Interviewer: The target is an intradiol ring-cleavage dioxygenase from Flavobacteriaceae.

Its sequence is: MSFDQITFYSKKFLILSCVISLSCQSQIRDNDLRNVGGKCEGCEALYEYGDKFLNETDTIPGFKEYSPKIKIHGTIYKNDGVSPAEDIILYFYHTNQEGIYDNKGKTKNWIARHGIHRGWIKTDKSGHFEIYTFRPASYPNSIAPQHIHMTIKEPNTIPYYIDDIFFRDDPNFNSEFDKGNEARAGSGVITLKKNKGIWEARRDIYLGQNIPDY

The starting minibinder is: PTIAEVERLLREARARYGRLYAEFKRLERVLARLPKGSPDDRRTMREYIRVFFATERAKERVRRLERQLEEMQ

The predicted pose of the binder on its target:
């Protein structure tokens, strides 16, 4: 029996072992991940950060070019409402100055629907985050208010959406929107205050608050 | 799922999105005719908000199924 036969058996063993190991790891990961927040179509867009190293601060495409410039910051808290949450990914996206999700002609991945004005933060031990962007426009020919979509991923969950950011000073915003939102991880309604040429607001995030099956 | 099953789900999702979008625009026309702050205005606004969120979610479902079908082909 030649050297080639020994190599052949060794290769088959390695391939089978890898397949079995991958299947077990995949099954264990699926069973260990919590499915919270209900159905979230498009939440997988959160995984599209590619090779970007995520930090607690992100400046999204369009910040340099467009106004009004805004900074949204806050703390992500664990379900106890007081402890900072580490390793939380927050994905966000919004329209451009014309109320359009501008994809720059890209037809692949979720950029085709969510546009280029999107970003990601990942919290450290402090739970703090900062987002630098610009104020989105409302949809054309509509009374729907300006908004920023938000999606959360915890280490042990699949992604789920939380309340959009809404702007209290938006002419299209009214008290029924405040009453009618789900307040997922807290209310997303913010009040901007101008500070040295940038409009700032706080949006604290309370993991598990008003999240189904949490 | 099979390609045929995903194609069926996509047709259903597109139909649902179309109905929701039509209702979204209908409610905007109703709101345009109502006295601001009236009881009917507030009630219709609450329905509009509900349909707004449902329309947004339905739009995302259409996109997800389109992506799924593209990956299967």
């Amino acid at each position: 029996m030649s050297f080639d036969q020994i190599t052949f058996y060794s290769k088959k063993f390695l391939i089978l072992s890898c397949v079995i190991s991958l299947s077990c790891q995949s099954q264990i990961r699926d069973n260990d991940l919590r499915n919270v927040g209900g159905k979230c179509e498009g939440c997988e867009a959160l995984y599209e950060y590619g090779d970007k190293f995520l930090n607690e601060t992100d400046t999204i495409p369009g910040f340099k070019e467009y106004s009004p410039k805004i900074k949204i910051h806050g703390t992500i808290y664990k379900n106890d409402g007081v402890s900072p949450a580490e390793d939380i990914i927050l994905y966000f996206y919004h329209t451009n100055q014309e109320g359009i999700y501008d994809n720059k002609g890209k037809t692949k991945n979720w950029i085709a629907r969510h546009g280029i004005h999107r970003g990601w933060i990942k919290t450290d031990k402090s739970g703090h985050f900062e987002i630098y962007t610009f104020r989105p426009a409302s949809y054309p020919n509509s009374i729907a208010p300006q908004h920023i979509h938000m999606t959360i991923k915890e280490p042990n969950t699949i992604p789920y959406y939380i309340d959009d950011i809404f702007f209290r000073d938006d002419p299209n915003f009214n008290s029924e929107f405040d009453k009618g939102n789900e307040a997922r991880a807290g209310s997303g309604v913010i009040t901007l205050k101008k500070n040295k040429g940038i409009w700032e607001a706080r949006r604290d995030i309370y993991l598990g608050q008003n999240i189904p099956d949490y | 799922p099979t390609i045929a099953e995903v194609e069926r789900l996509l047709r259903e999702a597109r139909a649902r999105y179309g109905r929701l979008y039509a209702e979204f625009k209908r409610l905007e026309r109703v709101l345009a005719r109502l006295p601001k702050g009236s009881p009917d205005d507030r009630r219709t606004m609450r329905e509009y908000i509900r349909v707004f969120f449902a329309t947004e979610r339905a739009k995302e479902r259409v996109r997800r199924l389109e992506r799924q079908l593209e990956e299967m082909q």

Designer: All structures and mutation effects here are inferred from computational predictions rather than measured.

Interviewer: What does L31S do, in the binder's first helix?

Designer: It is predicted to destabilize the complex severely, so the starting design remains the baseline. L31 rests against the target's I143, and with serine the binder can no longer be placed reliably. A small polar side chain probably cannot cover that hydrophobic surface as leucine does.

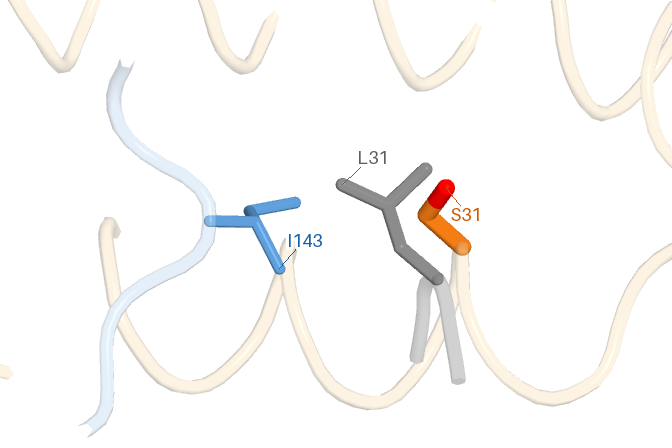
L31S is shown beside target I143, with the old side chain in gray, the new one in orange and the target in blue. Only one of the repeated predictions is pictured each time, with dashes for its possible hydrogen bonds; the text counts only contacts that most of the models share.

Interviewer: And Y48V, in the second helix?

Designer: This variant is also predicted to destabilize the complex greatly and is set aside. Y48 lies against target I143 and hydrogen bonds to the backbone of target A144. Valine has neither the reach nor the hydroxyl, which may explain why no dependable binding arrangement emerges.

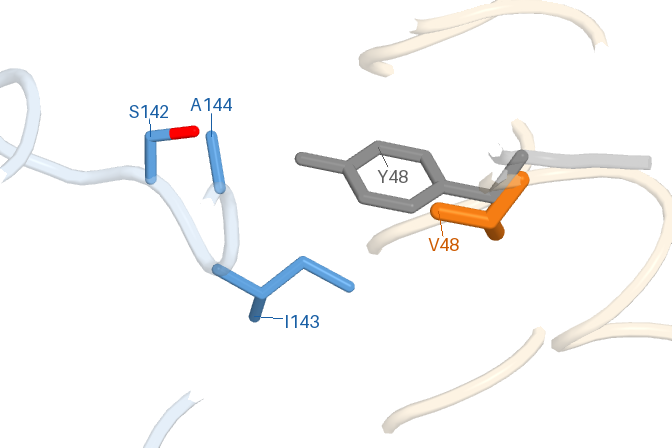
Y48V is shown with target S142, I143 and A144.

Interviewer: How does E56A fare, further along that helix?

Designer: A large destabilization is predicted, so E56 stays. The glutamate sits against the target's Y139 and forms a hydrogen bond with it. Alanine's side chain cannot make that bond, a plausible cause, though the variant's placement is too uncertain to describe its contacts.

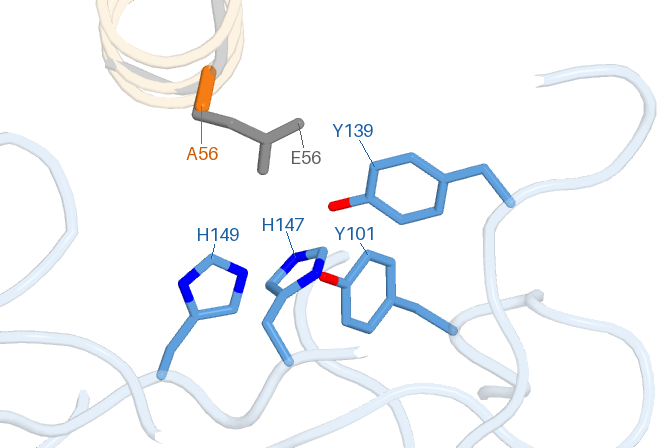
E56A appears among target Y101, Y139, H147 and H149.

Interviewer: What about R67V, toward the end of the second helix?

Designer: It is predicted to stabilize the complex substantially and becomes the baseline. The arginine only grazes K108 and N109 in a target loop, whereas valine settles against N109. A compact, neutral side chain may fit better here, and it also removes a positive charge near the target's lysine.

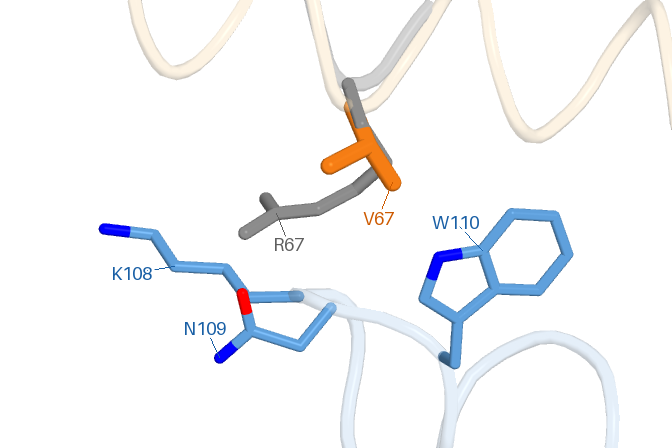
R67V is shown with target K108, N109 and W110.

Interviewer: With V67 in place, what does M45V do, earlier in the same helix?

Designer: The prediction is a strongly destabilized complex, so M45 is retained. Both methionine and valine lie against target E176, and binder E60 even gains contact with target E41, so the contacts do not explain the loss. Valine's shorter reach or lower helix propensity might contribute.

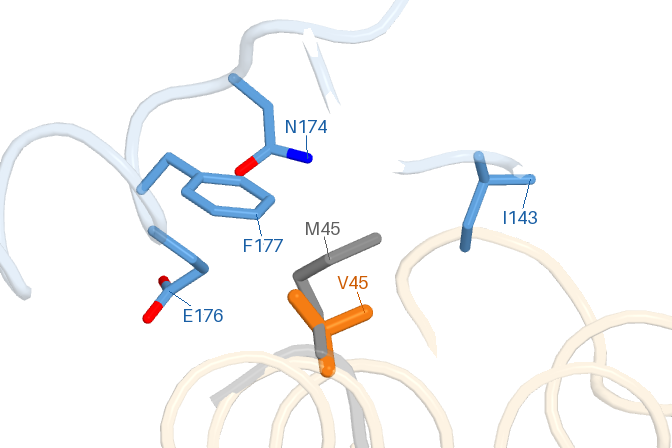
M45V is drawn with target I143, N174, E176 and F177.

Interviewer: And F53I, in the middle of that helix?

Designer: It is predicted to destabilize the complex sharply, and the baseline stands. F53 rests against the target's F166, while isoleucine loses that contact and only brushes target N181. Elsewhere, binder I49 gains contact with target G180, and binder R57 meets target Y161 and forms a salt bridge with E182. These additions apparently cannot make up for the lost aromatic pairing.

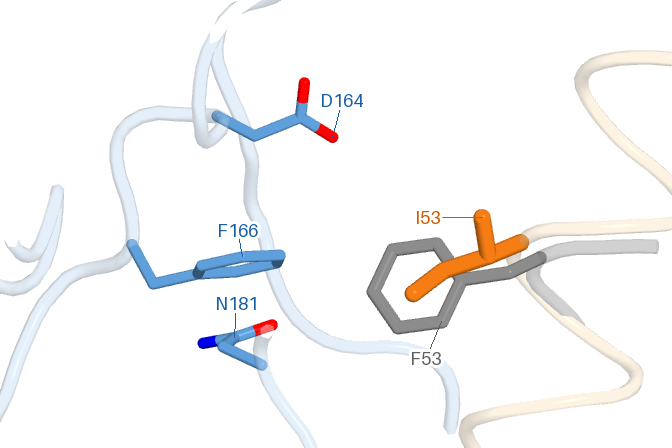
F53I is shown near target D164, F166 and N181.

Interviewer: What happens next door with F52H?

Designer: Histidine is predicted to destabilize the complex severely and is not kept. F52 nestles among the target's A144, H147 and F177, but the variant has no trustworthy docked structure. Histidine is aromatic too, yet smaller and more polar, which suggests that this site needs a hydrophobic ring.

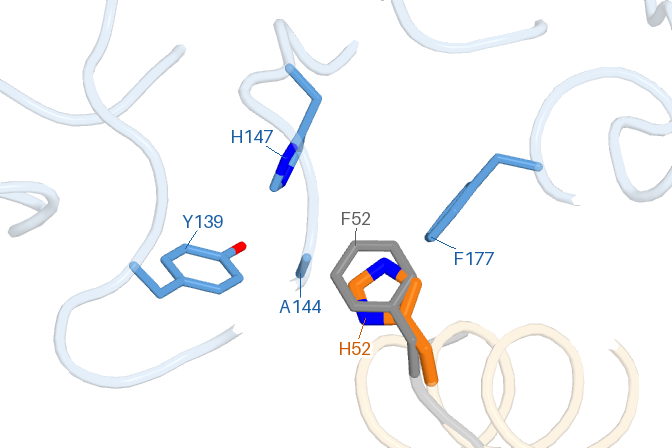
F52H appears with target Y139, A144, H147 and F177.

Interviewer: How about R64A, a turn before V67?

Designer: That mutation is predicted to stabilize the complex, and it joins R67V in the baseline. R64 lies against target E41 and W110 and forms a salt bridge with E41. Alanine gives up the bridge but still touches both residues, and binder V67 now reaches W110 too. Removing the long side chain may let the helix settle against the tryptophan, a fit that could outweigh a salt bridge.

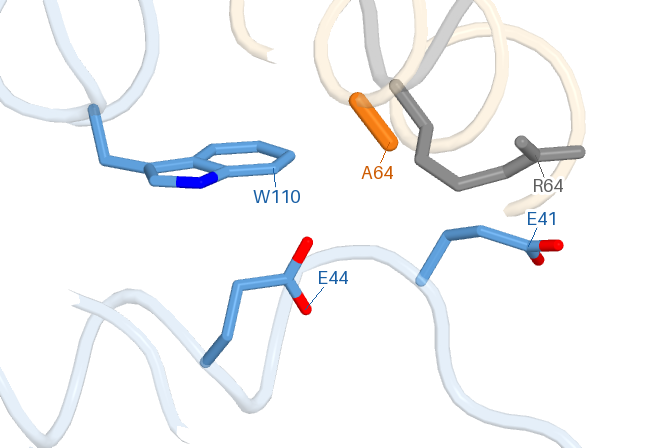
R64A is shown with target E41, E44 and W110.

Interviewer: What does R42K do, early in the second helix?

Designer: Predicted stability is essentially unchanged, so the baseline keeps R42. Arginine and lysine each just skim the target's E176. Exchanging one long, positive side chain for another at such a marginal contact probably alters little.

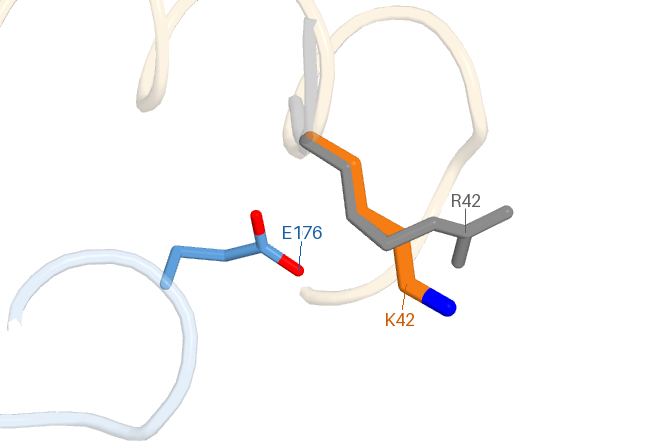
R42K is drawn beside target E176.

Interviewer: And M72Y, near the binder's C-terminus?

Designer: It is predicted neither to stabilize nor to destabilize the complex appreciably, and is not carried forward. Neither methionine nor tyrosine makes a consistent contact with the target, so the added ring seems to have nothing to engage.

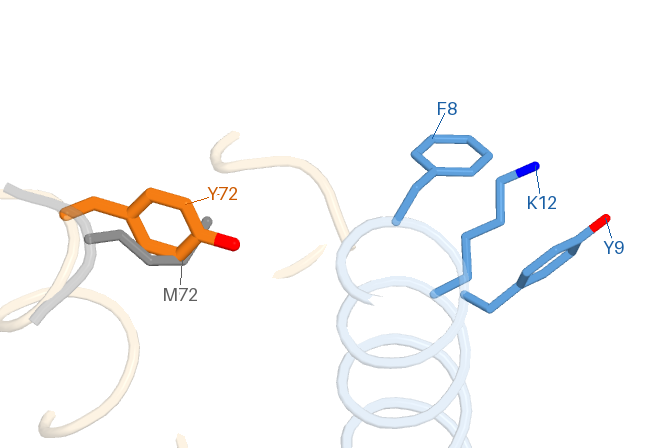
M72Y is shown with target F8, Y9 and K12.

Interviewer: What is the effect of E60F, in the second helix?

Designer: It is predicted to destabilize the complex greatly, leaving the baseline as it is. E60 lies against target E41, forms a salt bridge with target R113 and hydrogen bonds to target H114. With phenylalanine, the binder's position becomes uncertain. A bulky nonpolar ring can replace neither polar interaction and may also crowd the site.

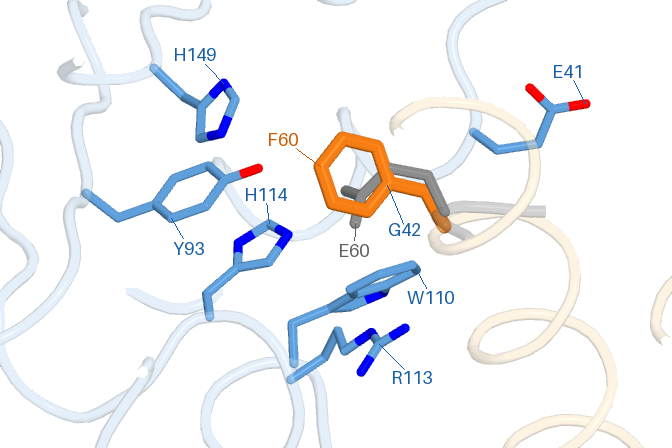
E60F appears among target E41, G42, Y93, W110, R113, H114 and H149.

Interviewer: What about P1L, at the binder's N-terminus?

Designer: The complex is predicted to be about as stable as before, so P1 stays. This loop position has no persistent contact with the target as either proline or leucine, which fits the neutral result.

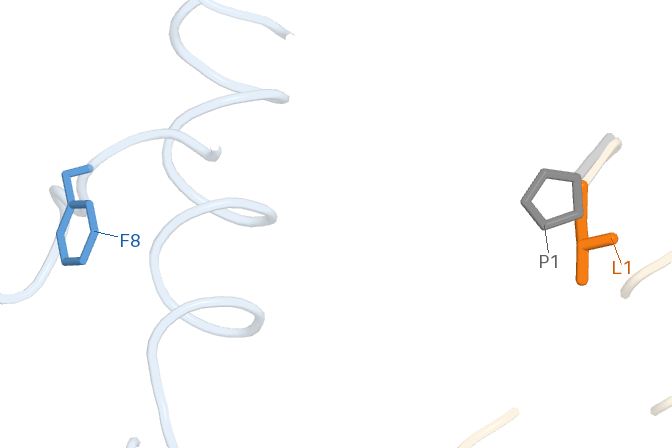
P1L is shown with target F8.

Interviewer: Back at binder position 60, how does E60H fare?

Designer: A large destabilization is predicted, and glutamate is retained. Histidine keeps the contact with target E41 and the hydrogen bond to H114, and adds contact with target W110 and a hydrogen bond to Y93. Binder R63 also gains a hydrogen bond to the backbone of target T107. However, the salt bridge to target R113 disappears, and binder F52, F53 and V67 lose their respective contacts with target H147, F166 and W110. Together with E60F, this suggests that the site prefers a flexible, negative side chain, and that a ring here disturbs the fit along the helix.

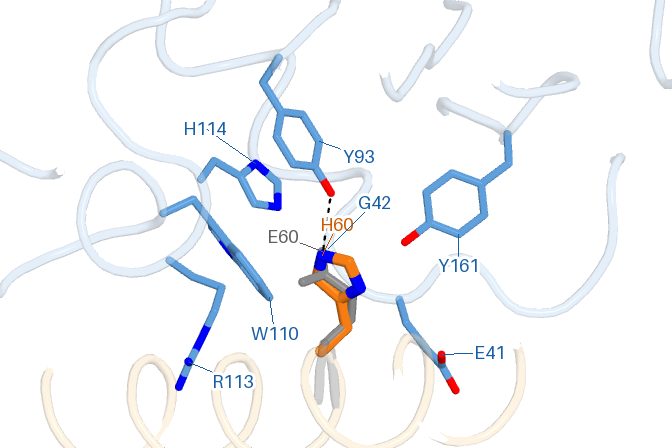
E60H is drawn with target E41, G42, Y93, W110, R113, H114 and Y161.

Interviewer: And I49A, in the second helix?

Designer: Alanine is predicted to stabilize the complex, so it enters the baseline alongside A64 and V67. I49 touches target E176 and F177, while alanine keeps only F177. Its binder neighbors gain, though: R42 and R46 now rest against E176, and M45 against F177. The smaller residue may let this stretch sit closer to the target's helix, and alanine also favors helical structure.

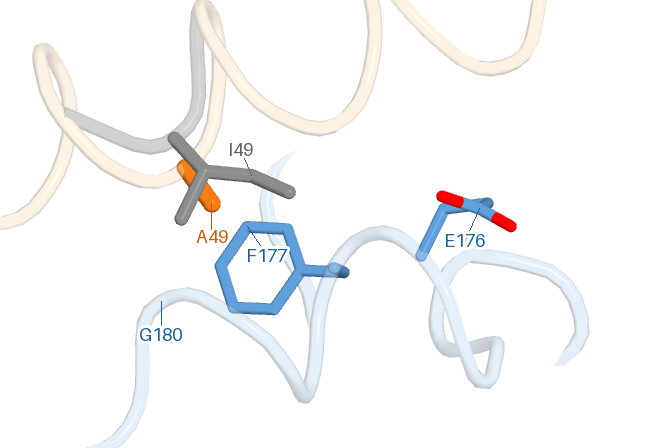
I49A is shown with target E176, F177 and G180.

Interviewer: What does R46M do, a turn earlier?

Designer: It leaves predicted stability about level and is not adopted. R46 lies against target E176 and K179, forming a salt bridge with the glutamate while sitting near the lysine's like charge. Methionine still touches both but is uncharged, so the lost attraction and the relieved repulsion may roughly cancel.

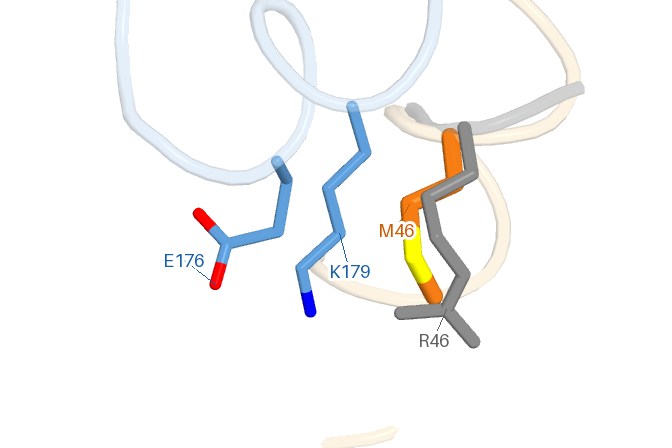
R46M appears beside target E176 and K179.

Interviewer: And R46W at the same position?

Designer: Again no real change in stability is predicted, and R46 stays. Tryptophan rests against target K179 but gives up E176. Further along, binder R63 moves its hydrogen bond from the backbone of target N109 to that of target R113. R113 also trades a contact with binder K59 for one with V67, and a salt bridge with binder E60 for one with E66. These exchanges may offset each other, and position 46 appears to tolerate quite different large side chains.

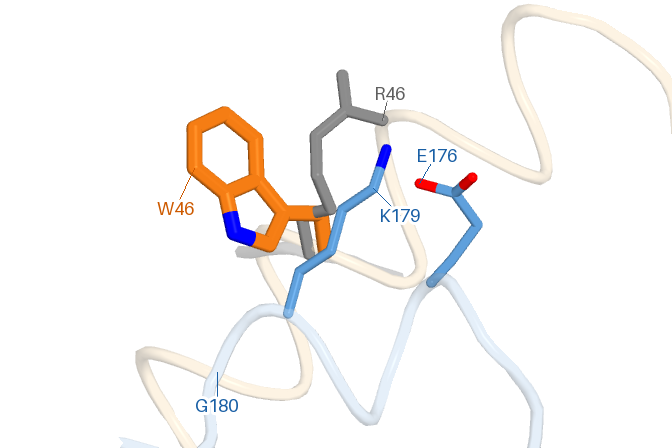
R46W is shown with target E176, K179 and G180.

Interviewer: Which variant comes out best overall?

Designer: The one combining I49A, R64A and R67V, which is predicted to form a far more stable complex than the starting design, with a confidently modelled interface.

Its sequence is: PTIAEVERLLREARARYGRLYAEFKRLERVLARLPKGSPDDRRTMREYARVFFATERAKERVRALEVQLEEMQ

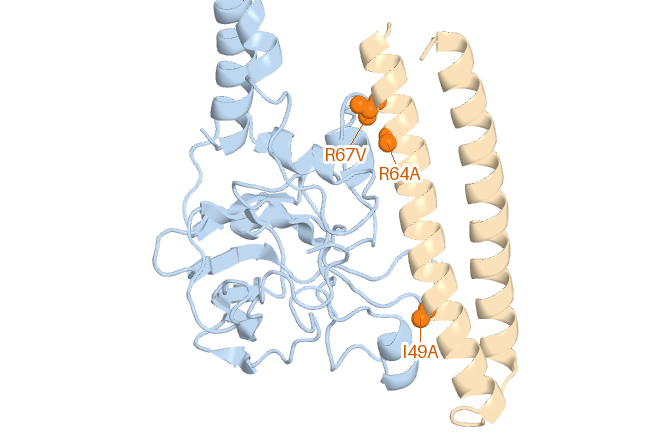
The whole final complex is shown with the target in pale blue, the binder in pale orange and the side chains changed by I49A, R64A and R67V as orange spheres.

Interviewer: So what does this target want from a binder?

Designer: The predictions favor a core of large hydrophobic and aromatic side chains. On the binder, that means leucine at 31 against target I143, tyrosine at 48 to cover I143 and bond to the backbone of A144, and phenylalanines at 52 and 53 facing target H147, F177 and F166. Methionine is preferred over valine at 45, beside target E176 and F177.

Next to that core, they favor glutamates at binder positions 56 and 60, which hydrogen bond to target Y139 and H114 respectively and, in the final model, both pair with target R113. Small nonpolar residues do better than the larger originals at binder position 49, where alanine faces target F177, and at 64 and 67, where alanine and valine meet target W110.

The substitutions at binder positions 1, 42, 46 and 72 make little predicted difference. What the predictions argue against is shrinking the core side chains or making them polar, removing the carboxylate at 56, or putting a ring at 60, even when a variant picks up new contacts along the way.